The target is Mediator complex subunit 10 from Actinomycetota, possibly just one domain of it.

Target sequence: MSTSNEIAQLNQLLSDIKVLMGSLSILDTATLNKDQVSIATALDAINFRVSEINKIVSNLNLRNPTNLMELPINEIWNELSKPNPDTKVLHSLFDDQIDTVRKTALSEILTLSIE

Starting nanobody, numbered sequentially rather than by an antibody scheme: QVQLQESGGGSVQAGGSLKLSCAASGRTSDIVLMGWFRQAPGQDREFVATIADRGSTNYADSVKGRFTISRDNAKNTGYLQMNSLKPEDTAVYYCAALQPDRGLGGSLIAYWGQGTQVTVSS

The predicted pose of the binder on its target:
Amino acid sequence: MSTSNEIAQLNQLLSDIKVLMGSLSILDTATLNKDQVSIATALDAINFRVSEINKIVSNLNLRNPTNLMELPINEIWNELSKPNPDTKVLHSLFDDQIDTVRKTALSEILTLSIE
Amino acid sequence: QVQLQESGGGSVQAGGSLKLSCAASGRTSDIVLMGWFRQAPGQDREFVATIADRGSTNYADSVKGRFTISRDNAKNTGYLQMNSLKPEDTAVYYCAALQPDRGLGGSLIAYWGQGTQVTVSS
């Protein structure tokens, strides 16, 4: 994979993280309002976006095995598969781990810009 | 566009301390990452530390516990506090920043300073 392809994947990863965090915010509001349609829609969006992020992270880890990015994928999917996922549990799973992935991706883009 | 200006470099004896500054000017409101890299003679430029807009930091293993990166978003300035300096820290230190391109959904663009010399004597 070329450097420009890797930078494109890192940018897509950062975009996907932004969308995921937005979907979490939507879930919070829908939960407070007890809006079951919006809850279901937000959970579907979160699940899709986690899957897309995981695909990119897995591909990047294969290319750069010494700079591994990890998500707590099993824990996230276990919570998302529950009939009534707990928004507090989802936030606790995402707060540090998604930030770690984000900061790693940002630093890697800067490193690759050296050439 | 962003312009970066380093300051604070110089000569110091081993065990000493220096603080580098990197002032950003131009369009600075959406810098998502600031960082420091260094290049010793005959070596490739290498990662030292980065700090994201949310405050999260990364450090090279060789500087962990000795160097501290920080940023003042109000002043658009990044800092690198370097303590317990060793001769192998001798290098030109470059400030860098990442900022989204002005376009919609813009890709991140890297900007680099001109570098400041740090020399650590035995």

All the structures and binding effects described here are computed predictions, not measurements.

## Leu108 to threonine

Is the p.Leu108Thr variant worth pursuing for binding? No, it is predicted to bind worse than the starting design, which remains our reference, the best design so far.

Leu108, in the binder's CDR3 loop, rests against target Ile109. Threonine trades that hydrophobic contact for a hydrogen bond to target Asn11. Elsewhere, binder Asn58 loses hold of target Lys103 and Ser107, and binder Trp112 loses contact with target Leu110. The new bond apparently cannot cover those losses.

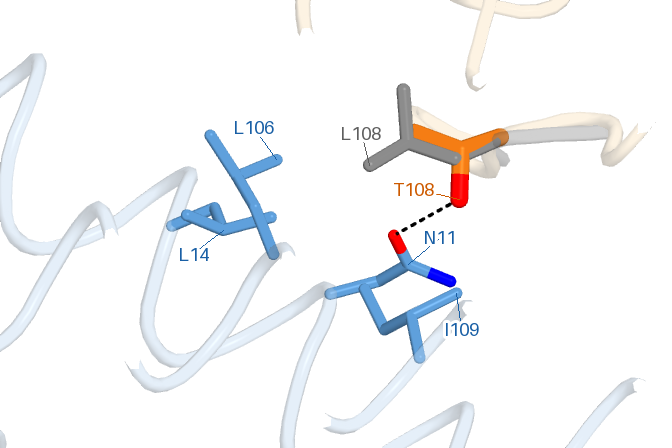
The p.Leu108Thr substitution, with the old side chain in gray, the new one in orange, and target Asn11, Leu14, Leu106 and Ile109 in blue. These views use one predicted model apiece and draw its polar contacts as dashes; some don't hold up in repeat predictions, and the text doesn't count them.

## Asp53 to glutamate

What does p.Asp53Glu do to binding? It sharply weakens predicted binding.

Asp53, in the binder's CDR2, forms a salt bridge with target Arg102. Glutamate keeps the negative charge and adds just one methylene group, yet the variant can no longer be placed reliably on the target. This suggests that the position of the charge matters as well as its presence.

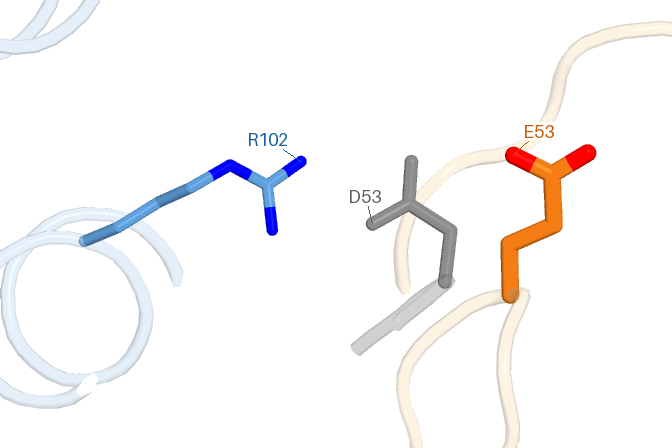
The p.Asp53Glu substitution beside target Arg102.

## Ala97 to serine

Would the p.Ala97Ser variant outcompete the reference for the target? No, by prediction it would plausibly lose.

Alanine and serine at this CDR3 position both only graze target Leu110, so the local contacts don't explain the result. The effect may be indirect, since packing is lost between binder Asn58 and target Lys103, and between binder Trp112 and target Leu110.

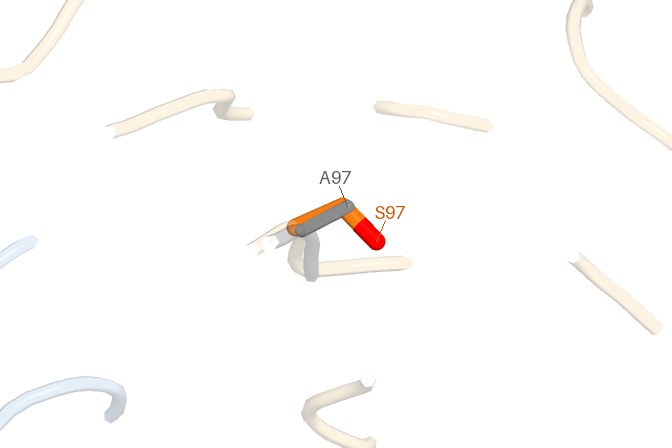
The p.Ala97Ser substitution, with no target residue near enough to draw.

## Arg54 to aspartate

Is the p.Arg54Asp variant a poorer binder than the reference? Yes, it is modelled as a poorer one.

Arg54 in CDR2 lightly brushes target Asp99 and Arg102. Aspartate gains a salt bridge with that arginine but puts a negative charge close to the equally negative Asp99. Binder Asn58 also loses its contact with target Lys103. The repulsion and lost packing may together outweigh the new attraction.

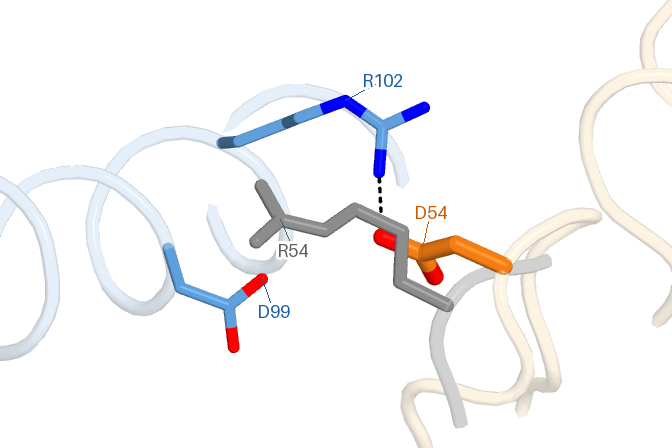
The p.Arg54Asp substitution with target Asp99 and Arg102.

## Asn58 to isoleucine

Is p.Asn58Ile worth pursuing for binding? Yes, the variant is predicted to bind better, and it becomes the reference.

Asn58 in CDR2 lies against target Lys103 and hydrogen-bonds to target Ser107. Isoleucine gives up the bond and keeps the lysine contact. Lysine has a long hydrocarbon stem beneath its charged tip, and a branched, nonpolar side chain may suit that surface well enough to repay the lost bond.

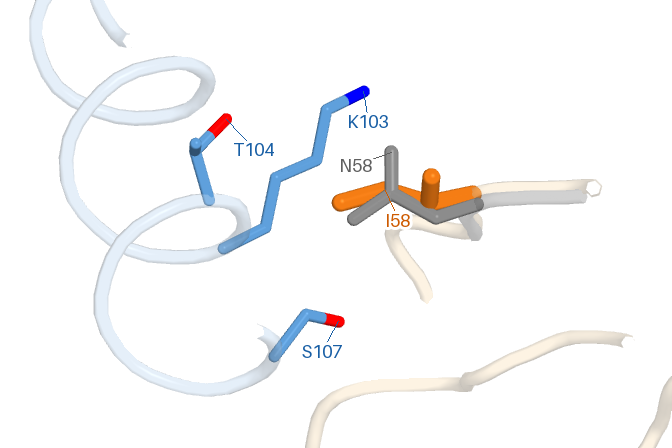
The p.Asn58Ile substitution with target Lys103, Thr104 and Ser107.

## Ile58 to tyrosine

What does p.Ile58Tyr do to binding? It greatly weakens computed binding, so isoleucine stays.

Where the binder's Ile58 leans on target Lys103, tyrosine settles against target Ser107 instead. The large aromatic ring probably cannot fit beside the lysine as the more compact asparagine and isoleucine do.

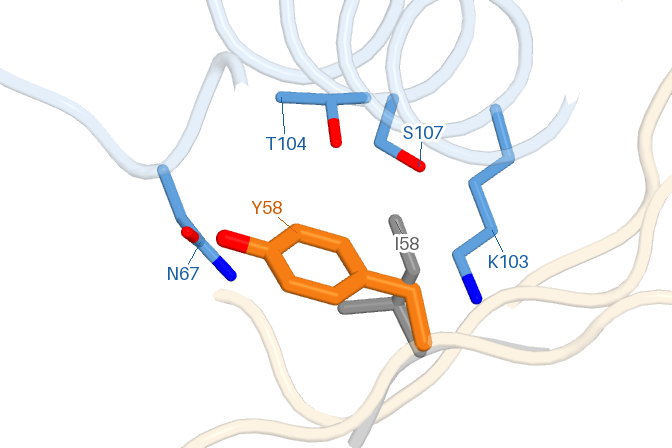
The p.Ile58Tyr substitution with target Asn67, Lys103, Thr104 and Ser107.

## Asp53 to glutamine

Would the p.Asp53Gln variant outcompete the reference? No, it is expected to lose by a wide margin.

Glutamine removes the charge that binder Asp53 uses to pair with target Arg102, and no dependable binding arrangement emerges. It also shares glutamate's extra length. Taken together, the two variants suggest that this CDR2 site needs a short acidic side chain.

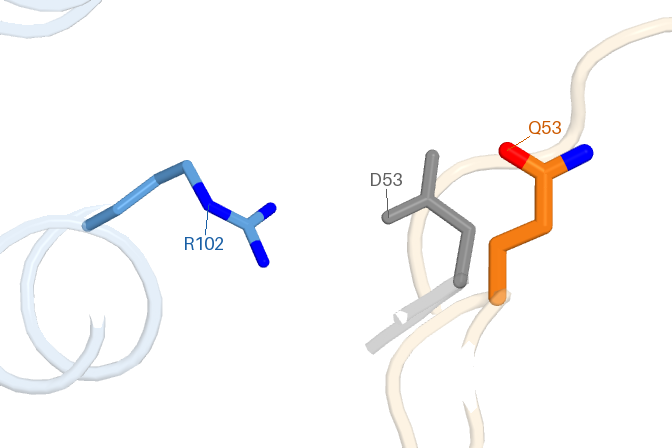
The p.Asp53Gln substitution beside target Arg102.

## Ser107 to valine

Is the p.Ser107Val variant a poorer binder than the reference? No, it is predicted to be equivalent, and the reference stays as it is.

The binder's own Ser107, in CDR3, only skims target Asn11, and valine makes no consistent contact with the target. Binder Thr50 gains packing against target Ser107 without a clear benefit. The substituted position seems too peripheral to matter much.

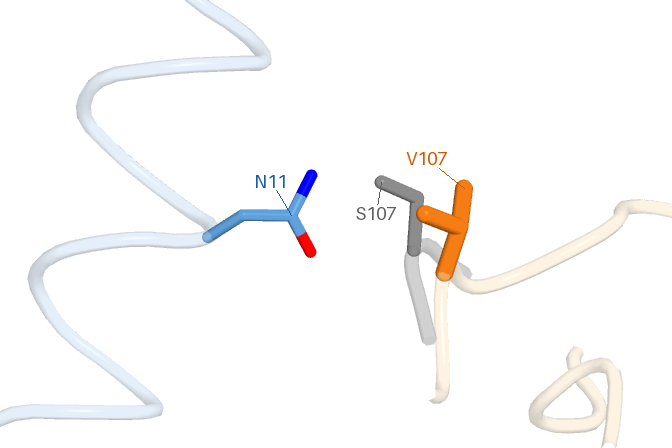
The binder's p.Ser107Val substitution near target Asn11.

## Leu98 to asparagine

Is the p.Leu98Asn variant worth pursuing? No, its predicted binding is far worse.

Leu98 in CDR3 nestles against target Leu106, Ile109 and Leu110, a hydrophobic patch on one face of a helix. With asparagine, the binder has no convincing position on the target. A likely reason is that burying a polar amide strips away its water without offering hydrogen-bond partners in return.

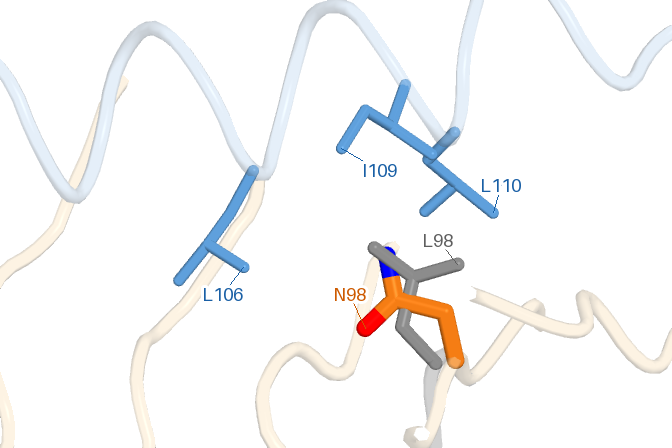
The p.Leu98Asn variant laid onto the reference's pose, with target Leu106, Ile109 and Leu110.

## Leu98 to alanine

What does p.Leu98Ala do to binding? It severely weakens modelled binding.

Alanine keeps this binder position nonpolar, but a lone methyl group is unlikely to span target Leu106, Ile109 and Leu110 as leucine does. Again, the structure of the complex becomes uncertain. The patch appears to need enough bulk as well as hydrophobic character.

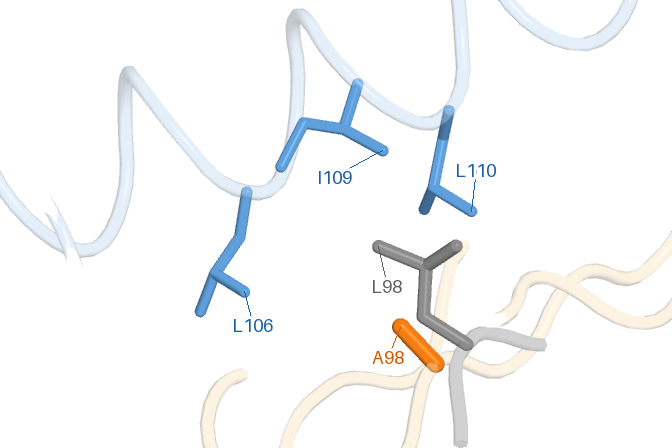
The p.Leu98Ala substitution with target Leu106, Ile109 and Leu110.

## Ser56 to tyrosine

Would the p.Ser56Tyr variant outcompete the reference for the target? No, the prediction puts it far behind.

In the reference, Ser56 of CDR2 hydrogen-bonds to target Asp99 and sits against target Lys103. The tyrosine variant yields no trustworthy complex. Both side chains carry a hydroxyl, but tyrosine holds it at the far end of a bulky ring, which probably overshoots the bonding partner and crowds the site.

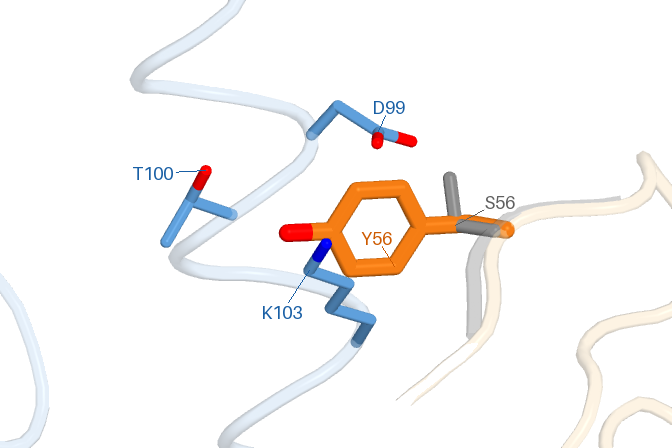
The p.Ser56Tyr variant laid onto the reference's pose, with target Asp99, Thr100 and Lys103.

## Leu33 to tyrosine

Is the p.Leu33Tyr variant a poorer binder than the reference? Yes, it is predicted to be much poorer.

Leu33 in CDR1 presses against target Leu106 and Leu110, sharing the patch with binder Leu98. With tyrosine, it is unclear how the binder would sit. A longer, rigid side chain with a polar tip may be hard to accommodate among these leucines.

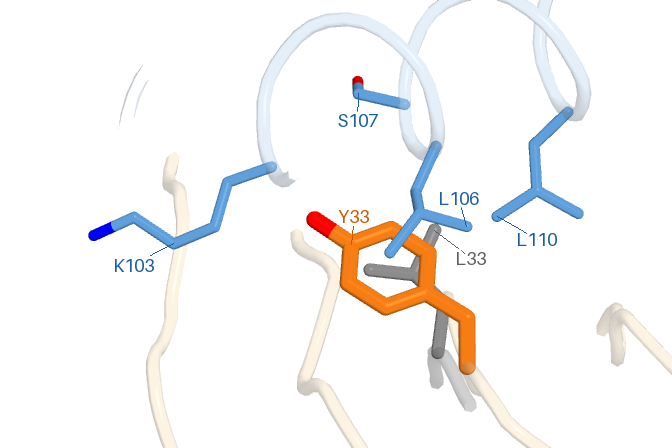
The p.Leu33Tyr substitution with target Lys103, Leu106, Ser107 and Leu110.

## Ala110 to phenylalanine

Is p.Ala110Phe worth pursuing for binding? No, the variant is computed to bind far worse.

The binder's Ala110, in CDR3, makes only glancing contact with target Leu110 and Ser113. That can look like a gap waiting to be filled, but phenylalanine leaves the binder without a well-defined fit. There may be too little room for a ring.

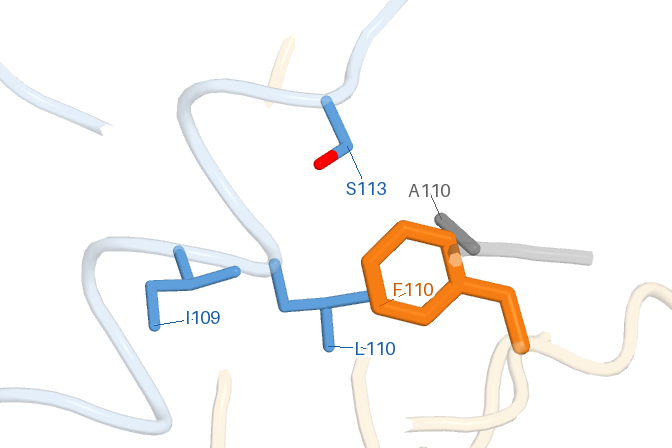
The binder's p.Ala110Phe substitution with target Ile109, Leu110 and Ser113.

## Arg54 to tyrosine

What does p.Arg54Tyr do to binding? Nothing notable: predicted binding holds steady, and arginine stays.

In the current reference, binder Arg54 lies against target Arg102, bringing positive charges together. Tyrosine removes that repulsion but also most of the contact, while binder Thr50 gains packing with target Ser107. These effects may roughly cancel. Unlike aspartate, tyrosine brings no negative charge toward target Asp99, which could explain why it is tolerated.

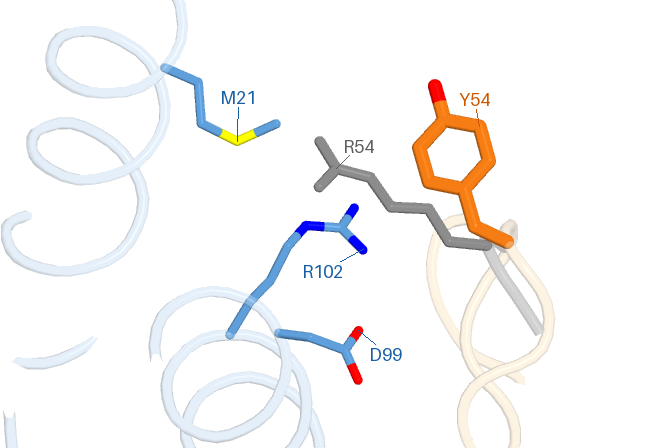
The p.Arg54Tyr substitution with target Met21, Asp99 and Arg102.

## Val32 to isoleucine

Would the p.Val32Ile variant outcompete the reference? Plausibly not; they look evenly matched in the prediction, so valine is kept.

Val32 in CDR1 just reaches target Arg102 and Leu106 in the reference. Isoleucine, one carbon larger, makes fuller contact with both. The site seems to have room for it, but more contact does not automatically make a better design.

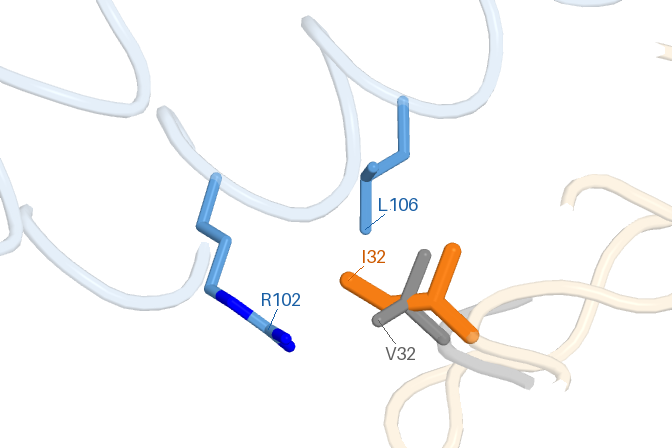
The p.Val32Ile substitution with target Arg102 and Leu106.

## Ala110 to leucine

Is the p.Ala110Leu variant a poorer binder than the reference? Yes, it is expected to be far poorer.

Alanine's light contact with target Leu110 and Ser113 gives way to a complex that cannot be modelled with confidence. Leucine is smaller and more flexible than phenylalanine, so the difficulty at this CDR3 position seems to extend beyond rings to other bulky hydrophobic groups.

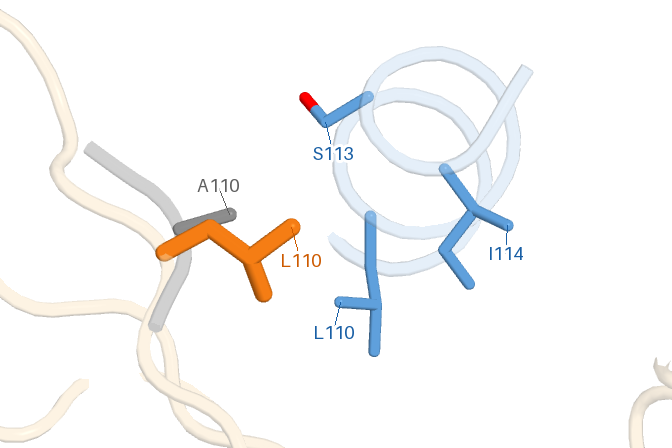
The binder's p.Ala110Leu substitution with target Leu110, Ser113 and Ile114.

## Ala52 to threonine

Is the p.Ala52Thr variant worth pursuing for binding? Yes, it is predicted to bind better, and Thr52 joins Ile58 in the reference.

Ala52 in CDR2 hardly reaches target Arg102 and Leu106, whereas threonine fits against target Lys103. Nearby, binder Ser56 switches from packing against that lysine to hydrogen-bonding with it. The modestly larger side chain may fill spare space and help the loop settle around the lysine.

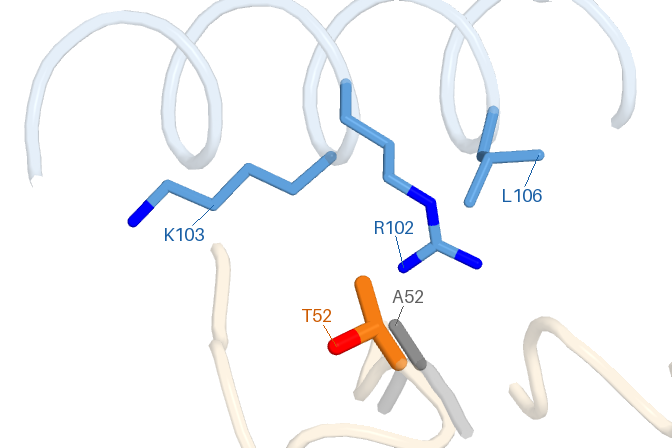
The p.Ala52Thr substitution with target Arg102, Lys103 and Leu106.

## Ala110 to asparagine

What does p.Ala110Asn do to binding? Very little: computed binding is about the same, and the substitution is not carried forward.

Where the binder's alanine grazes target Leu110 and Ser113, asparagine rests against that serine. Binder Ser56 meanwhile reverts from a hydrogen bond to simple packing with target Lys103. Asparagine is not much smaller than leucine, so its flat, polar amide may be what suits the site, although the reference has also changed since leucine was tried.

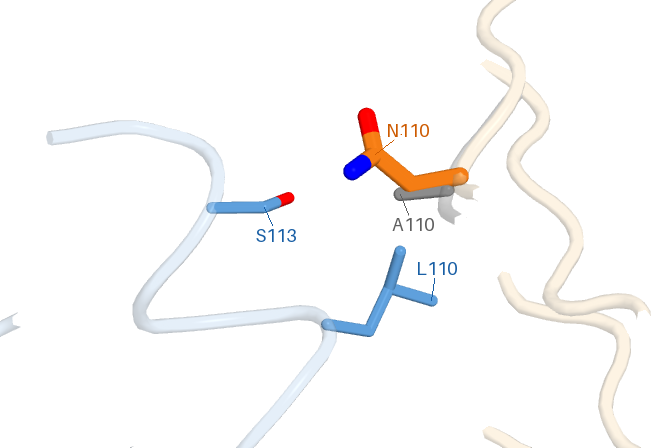
The binder's p.Ala110Asn substitution with target Leu110 and Ser113.

## Pro100 to tryptophan

Would the p.Pro100Trp variant outcompete the reference? Plausibly not; their predicted binding is about equal, and proline stays.

Neither residue at this CDR3 position keeps a lasting contact with the target, which probably explains why such a large change matters so little. Binder Leu108 picks up a contact with target Leu106, to no evident advantage.

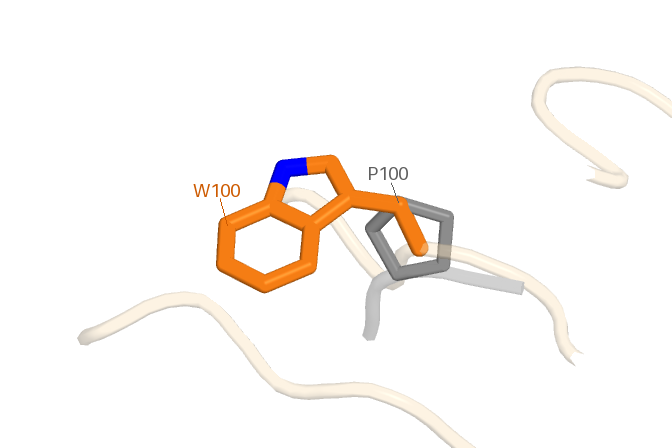
The p.Pro100Trp substitution, with no target residue near enough to draw.

## What this target wants

The best design overall carries p.Ala52Thr and p.Asn58Ile, both in CDR2. It is predicted to bind far better than the starting nanobody, with moderate confidence in the modelled interface.

Its sequence: QVQLQESGGGSVQAGGSLKLSCAASGRTSDIVLMGWFRQAPGQDREFVATITDRGSTIYADSVKGRFTISRDNAKNTGYLQMNSLKPEDTAVYYCAALQPDRGLGGSLIAYWGQGTQVTVSS

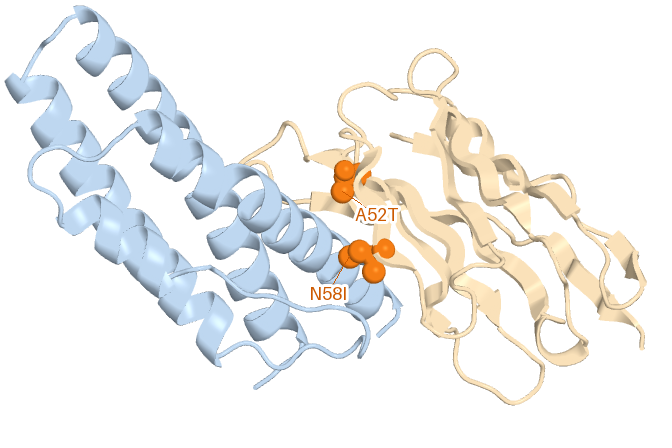
The whole final complex, with the target in pale blue, the binder in pale orange, and the substituted side chains Thr52 and Ile58 as orange spheres.

The predictions favor a binder that matches two neighboring stretches of helical surface. The hydrophobic stretch, made of target Leu106, Ile109, Leu110 and Ile114, is best served by keeping leucine at binder positions 33 and 98. Binder Ala96 and the framework residues Phe37, Arg45 and Trp112 complete the cover, though no variant tests them.

On the more polar stretch, the predictions favor compact CDR2 side chains. Binder Asp53 supplies a short acid for target Arg102, and binder Ser56 a small hydrogen-bonding residue for target Asp99 and Lys103. Both improvements put a branched side chain, Thr52 or Ile58, against that same lysine, which also shares a backbone hydrogen bond with binder Thr57.

On the binder, the predictions argue against tyrosine at 33, 56 or 58, a longer side chain at 53, a small or polar one at 98, and hydrophobic bulk at 110. Aspartate at 54, serine at 97 and threonine at 108 carry lesser but clear penalties. Positions 32, 100 and 107 accept the substitutions tried, as do 54 with tyrosine and 110 with asparagine, but none offers a predicted gain in binding.